Student: The target is a FeoC-like transcriptional regulator from Azovibrio restrictus, possibly just one domain of it: MTPSELRTYLRQRGQASLVDLVARFDTDPEVVRDVLGYWQRKGRIQEAAAGCGKTCSNCNNGPVVFYQWQE

The starting binder is a nanobody, numbered sequentially along its chain: DVQLVESGGGLVNPGGSLRLSCAASGRTLSDYITGWFRQAPGKEREFVVAINRGGRTGDAVSLEGRFTISRDNAKNTVYLQINSLRPEDTAVYYCASSGLRYYVGPLEPDLVDYWGQGTLVTVSS

Co-folded model of the target and the binder:
Amino acid sequence: MTPSELRTYLRQRGQASLVDLVARFDTDPEVVRDVLGYWQRKGRIQEAAAGCGKTCSNCNNGPVVFYQWQE
Amino acid sequence: DVQLVESGGGLVNPGGSLRLSCAASGRTLSDYITGWFRQAPGKEREFVVAINRGGRTGDAVSLEGRFTISRDNAKNTVYLQINSLRPEDTAVYYCASSGLRYYVGPLEPDLVDYWGQGTLVTVSS
């Protein structure tokens, strides 16, 4: 998984959770967090605070953080 | 204020070797990905090799392992060892520092936060 591949995926998808990204790229969560953090520090990714009731079918695992690309 | 200063460039014969240095200030290189790019006349800047926070390295496949990066944490310096030099290796070599830490693989220029001034390597033909 390259940082650019993650960018392209988020631009196409609109938003994704850490679990979605790890599953999509089959990549160590620590590496995925590193790339997300990098883009966040550049102002290119924002977190959508967990809209668990809006976006997940099961909230038993607590809030889910979604990431979205900022054009 | 982050500065990267390359040195060690020069004229070398084909088949020879050269070691480039990149001394940094304002950033601890061992905390981040540091790497080398090069730009031949009339060409775009291309990735050569990088080393991550954990000491893992990734190089461009086309370079056939002739380029080795190393790091001296005490001197806050990275090195590029270039072996079996060829005329097509003639280029300005740039030190590059990214805010990424763990990624291993090719680094695109837009992921580089700080560039050095470059050092010229000329391989005679």

Where do they meet?

Tutor: The nanobody's CDR3 loop lies against a mostly helical site near the target's N-terminus and along its E30 to K42 stretch. There, target P3, V35, Y38 and W39 offer nonpolar surface, E30 and D34 are acidic, and R7, R41 and K42 are basic. All structures and effects on binding here are computed, not measured.

Student: Binder D110 forms a salt bridge with target R7. What does D110S do?

Tutor: Affinity is expected to stay about the same. Serine loses the bridge and only grazes target Y38, suggesting that this charge pair contributes little.

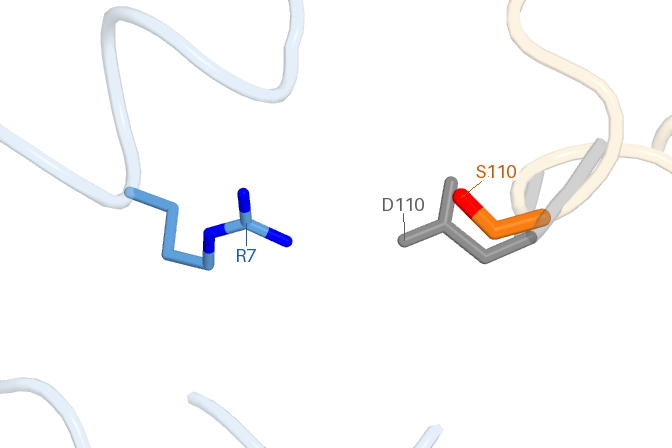
D110S beside target R7, with the old side chain gray, the new one orange and target residues blue. These views use one predicted model apiece and draw its polar contacts as dashes; the description keeps to bonds found in a majority of the models.

Student: Binder Y102 rests against target E30 and D34, and its backbone hydrogen-bonds to D34. What about Y102Q?

Tutor: No real change in affinity is predicted. Glutamine gives up E30 but retains the packing and backbone bond to D34, so the ring seems dispensable.

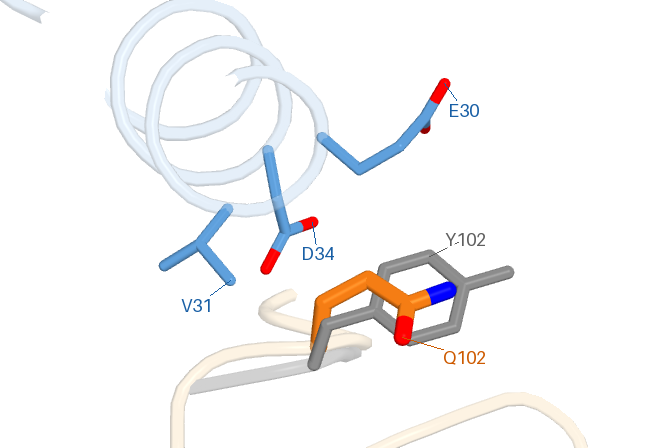
Y102Q with target E30, V31 and D34.

Student: Binder G99 makes a backbone hydrogen bond to target R41. Binder L111 contacts target P3, Y38 and W39, with a backbone bond to Y38. How does G99L+L111D fare?

Tutor: It is expected to reduce affinity, and the model cannot place this variant reliably. Putting a charge against nonpolar surface may be costly, as may bulk in place of glycine, but the effects cannot be separated.

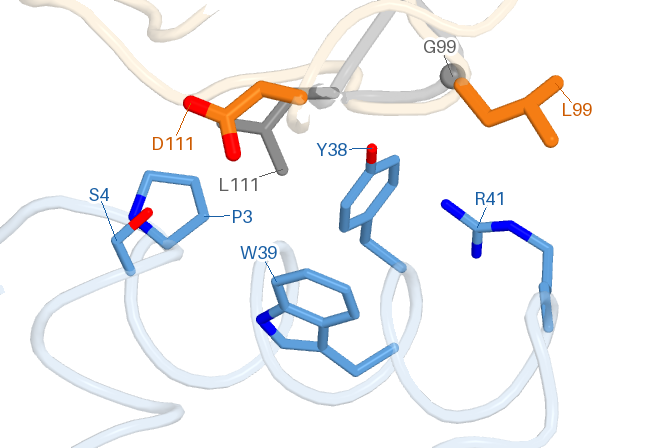
G99L+L111D with target P3, S4, Y38, W39 and R41.

Student: And G99D+D110E, replacing the glycine bonded to target R41 and the aspartate paired with target R7?

Tutor: This is expected to enhance affinity, and it becomes the working design. D99 lies against target Y38 and forms a salt bridge with K42. E110 keeps the R7 bridge, while binder D113 loses a hydrogen bond to Y38. Extra acid near K42 plausibly helps, though neither substitution is tested alone.

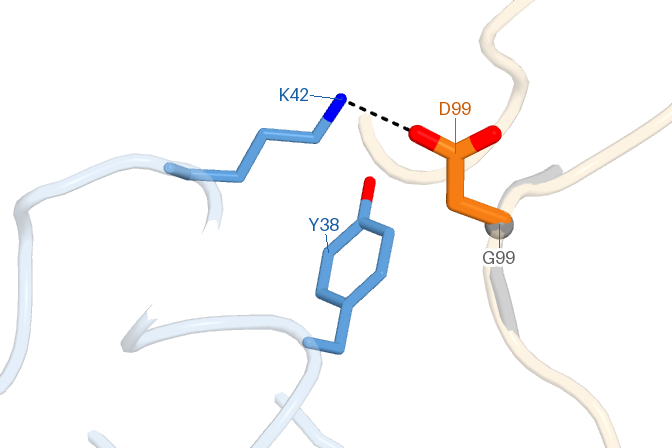
G99D with target Y38 and K42.

Student: Binder R101 hydrogen-bonds to target D34 through its backbone. What happens with R101K?

Tutor: Predicted affinity is essentially unchanged. Lysine keeps the same bond, as one would anticipate for a main-chain contact.

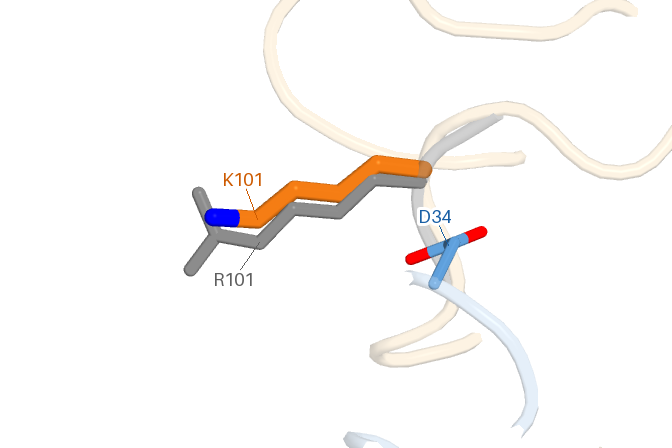
R101K with target D34.

Student: Back at binder Y102, which lies against target E30 and D34, what does Y102V do?

Tutor: It is expected to enhance affinity and joins the working design. Valine preserves those contacts and the backbone bond, and adds target V31, while neighboring binder Y103 now reaches target V35. A compact nonpolar side chain may seat the loop more snugly than tyrosine or glutamine does.

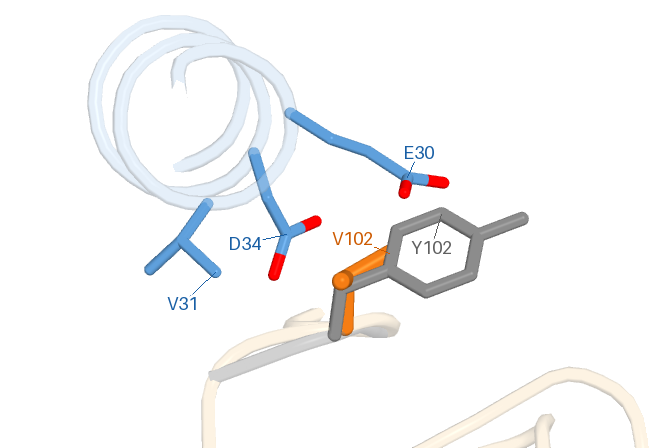
Y102V with target E30, V31 and D34.

Student: Binder R101 sits near the like charge of target R41, and binder Y103 covers target T2, P3 and V35. Both backbones bond to D34. What about R101N+Y103H?

Tutor: The pair is expected to reduce affinity sharply. N101 still bonds to D34 and escapes the repulsion, but H103 retains only T2. New contacts, from binder R53 to target E30 and binder L100 to target P3, do not compensate. Lost tyrosine packing is a likely cause, though the asparagine could contribute.

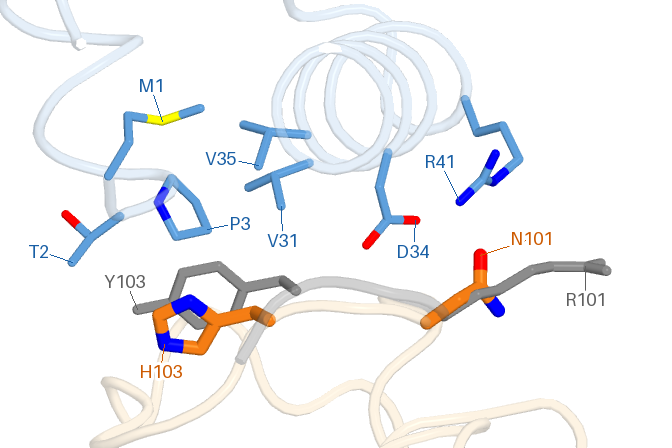
R101N+Y103H with target M1, T2, P3, V31, D34, V35 and R41.

Student: In CDR2, binder R53 just brushes target E30. Does R53H matter?

Tutor: Affinity is expected to hold level. Histidine makes no lasting contact with the target, so the arginine's light touch probably adds little.

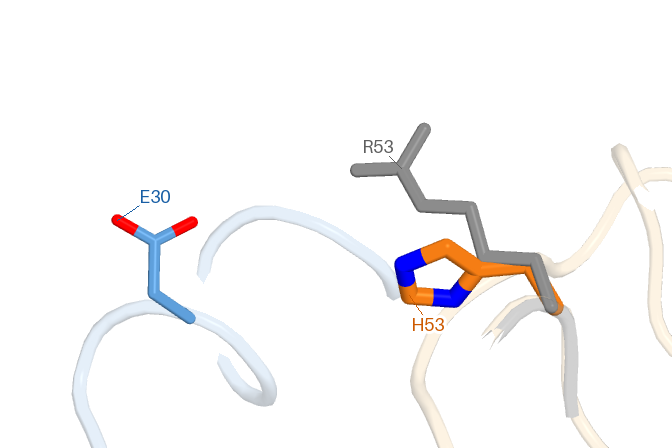
R53H with target E30.

Student: What about Y103T alone, replacing the ring over target T2, P3 and V35?

Tutor: It is expected to reduce affinity greatly. Threonine only skims target M1, V31, D34 and V35, and the backbone bond to D34 disappears. Binder L100 trades D34 for P3, and binder R53 pairs with E30. Threonine is probably too small to fill the space and hold the loop in position.

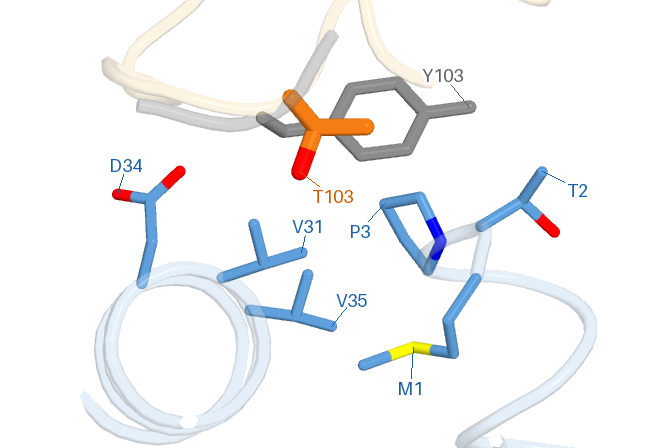
Y103T with target M1, T2, P3, V31, D34 and V35.

Student: And Y103D, at that same tyrosine?

Tutor: This too is expected to reduce affinity steeply, and no dependable binding arrangement emerges. Aspartate lacks the ring's broad surface and would bring negative charge near target D34, both plausible penalties.

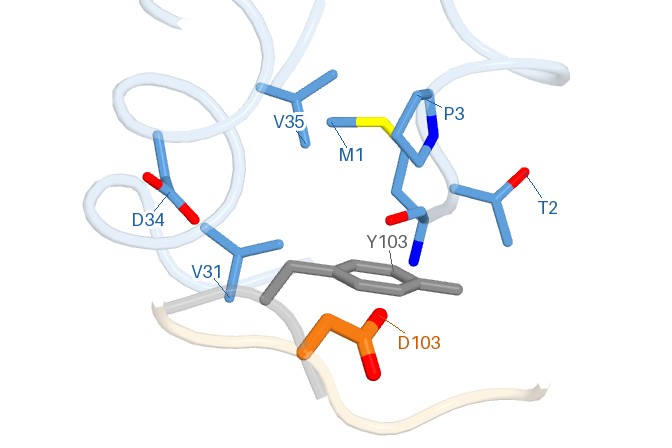
Y103D with target M1, T2, P3, V31, D34 and V35.

Student: Binder D113 forms a salt bridge with target K42. What does D113V do?

Tutor: A large reduction in affinity is expected. Valine hardly reaches K42. Binder D99 also loses its bridge to K42, and binder L111 its backbone bond to target Y38. The aspartate therefore seems to support the surrounding contacts as well as its own.

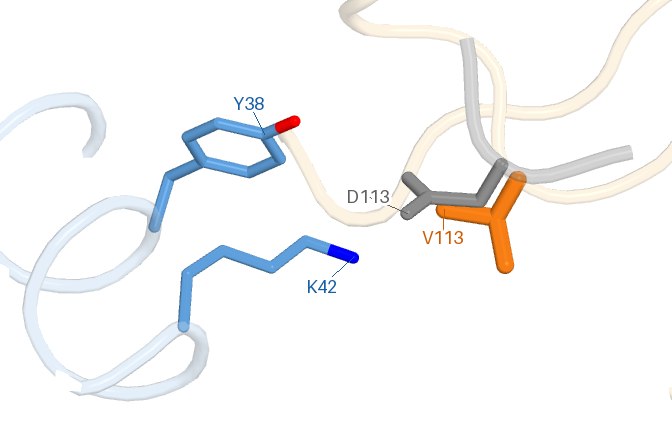
D113V with target Y38 and K42.

Student: Binder E108 hydrogen-bonds to target S4. How about E108K?

Tutor: The charge reversal is expected to reduce affinity. Lysine has only a glancing contact with S4. It cannot accept a hydrogen bond as glutamate does, and its charge may be unwelcome near target R7.

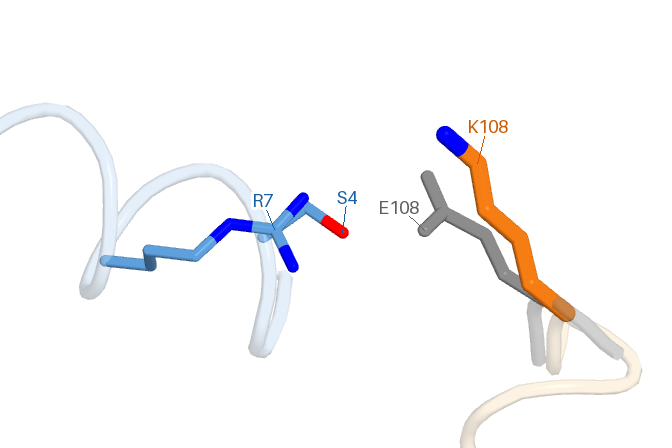
E108K with target S4 and R7.

Student: Binder L111 sits against target P3, Y38 and W39, its backbone bonded to Y38. What about L111V?

Tutor: It is expected to enhance affinity, so the working design takes it on. Valine keeps all those contacts. Binder E108 now nestles against target S4 and bonds to its backbone, binder E110 meets target W39, and binder R101 is no longer close to target R41. The shorter side chain may let its neighbors settle closer.

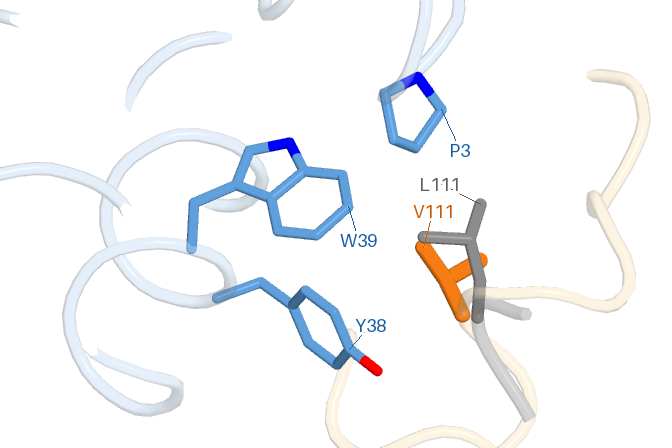
L111V with target P3, Y38 and W39.

Student: In this working design, binder R101 still bonds to target D34 through its backbone. What does R101K do here?

Tutor: Again, affinity is expected to remain much the same. The backbone bond persists, and binder V102 loses touch with target V31 at no apparent cost.

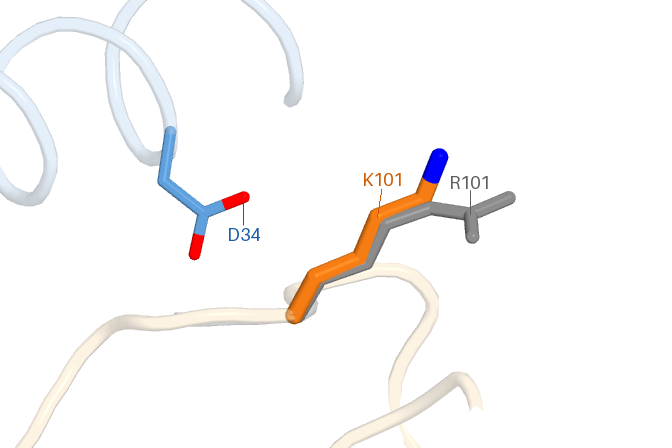
R101K with target D34.

Student: Binder E108 now hydrogen-bonds to target T2 and S4, while binder V111 contacts target P3, Y38 and W39. What about E108Y+V111Y?

Tutor: Together they are expected to reduce affinity markedly. Y108 has no stable contact. Y111 keeps P3 and Y38 and hydrogen-bonds to S4, but loses W39 and the backbone bond to Y38. Binder Y103 also leaves target P3 and V35. The rings may crowd the loop out of place, though neither can be blamed individually.

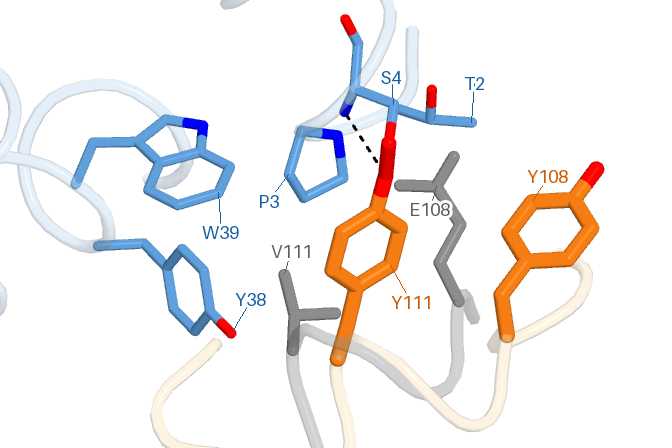
E108Y+V111Y with target T2, P3, S4, Y38 and W39.

Student: Binder V102 touches target E30, V31 and D34, and binder Y103 touches T2, P3 and V35. How does V102N+Y103H do?

Tutor: It is expected to reduce affinity heavily. N102 holds only D34. H103 stays on T2 and bonds to the backbone of target M1, but loses P3, V35 and its D34 bond. That fits the other replacements of Y103, although the change at 102 may share the cost.

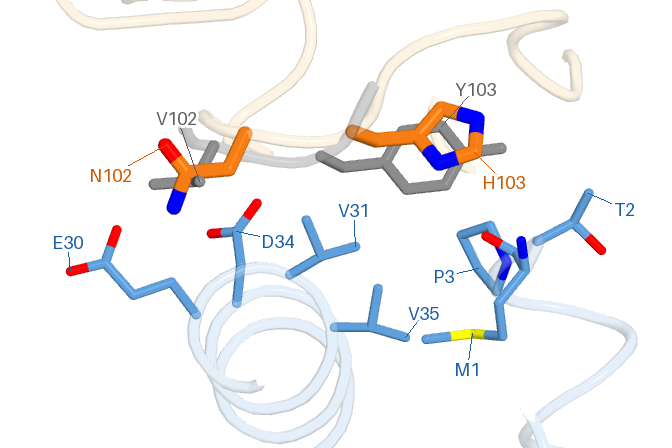
V102N+Y103H with target M1, T2, P3, E30, V31, D34 and V35.

Student: Binder G54, in CDR2, makes no consistent target contact. What happens with G54L?

Tutor: The predicted effect on affinity is negligible. Leucine does not engage the target either. Binder V102 loses target E30 and V31, and the contacts do not explain why that costs nothing evident.

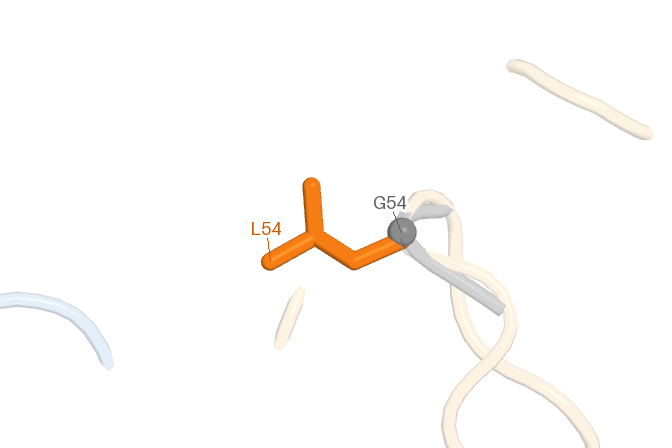
G54L, with no target residue near enough to draw.

Student: Binder L100 lies across target D34, V35 and Y38. What about L100T?

Tutor: It is expected to reduce affinity substantially. Threonine retains only Y38, while binder Y103 loses target V35 and binder D113 stops leaning on Y38. Leucine's length and nonpolar surface appear necessary to span this part of the helix.

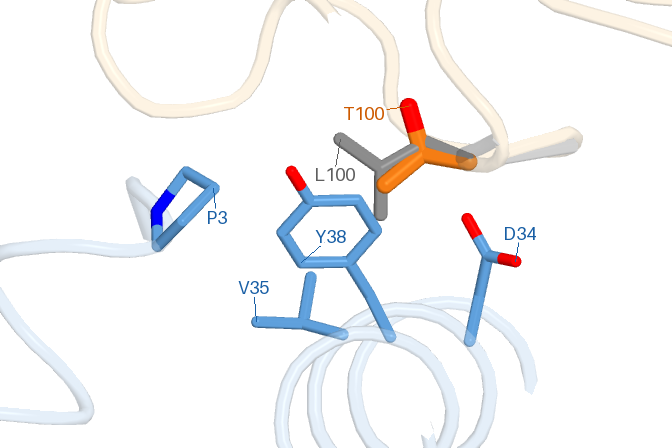
L100T with target P3, D34, V35 and Y38.

Student: And R101K+V104S, where binder R101 has its backbone bond to target D34 and binder V104 has no regular contact?

Tutor: Affinity is expected to be about equal. K101 keeps the bond, S104 stays off the target, and binder V102 again loses target V31. Neither replaced side chain seems to carry much of the interface.

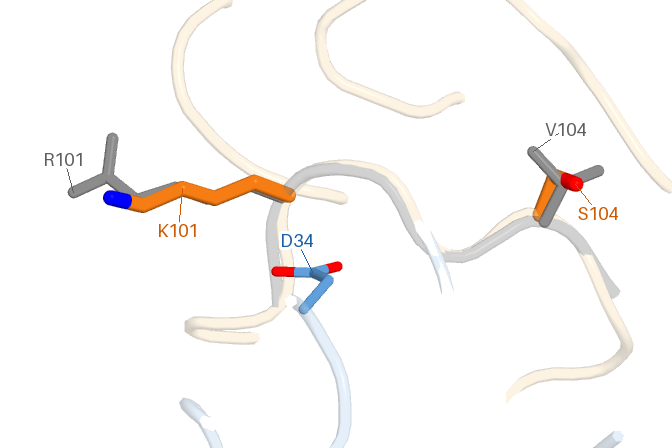
R101K+V104S with target D34.

Student: Which design comes out best overall?

Tutor: The one carrying G99D+Y102V+D110E+L111V. Its interface is modelled with confidence, and its predicted affinity is far above that of the start. Its sequence is: DVQLVESGGGLVNPGGSLRLSCAASGRTLSDYITGWFRQAPGKEREFVVAINRGGRTGDAVSLEGRFTISRDNAKNTVYLQINSLRPEDTAVYYCASSDLRVYVGPLEPEVVDYWGQGTLVTVSS

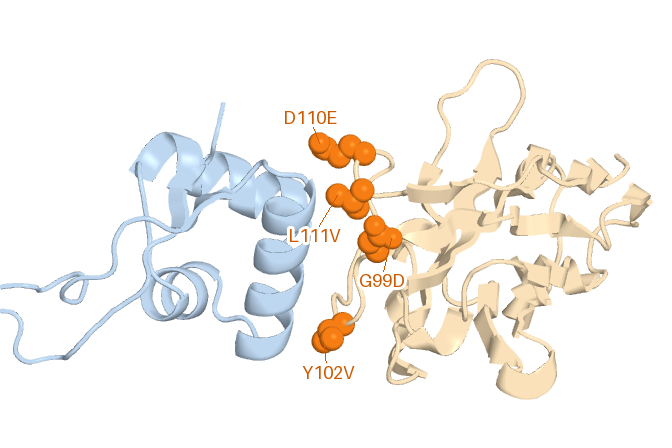
The final complex, with the target pale blue, the binder pale orange and side chains that differ from the start as orange spheres.

Student: What does this target want from a binder?

Tutor: The predictions favor a closely fitted CDR3 with nonpolar side chains of the appropriate size. Binder L100 spans target D34, V35 and Y38, and binder Y103 covers target T2, P3 and V35. Compact valines suit binder position 102, beside target V31, and position 111, against target P3, Y38 and W39. The binder backbone from 101 to 103 hydrogen-bonds to target D34.

Around that core, they favor acids: binder D113 at target K42, and binder E108 at target T2 and S4. Binder D99 and E110 face target K42 and R7, though their benefit is seen only as a pair. Binder positions 53, 54, 101, 104 and 110 tolerate at least some change.

The predictions argue against smaller polar residues at 100 or 103, removing the acid at 113, and reversing the charge at 108. Aspartate or tyrosine at 111 also looks unfavorable, with less certainty because each comes with another substitution.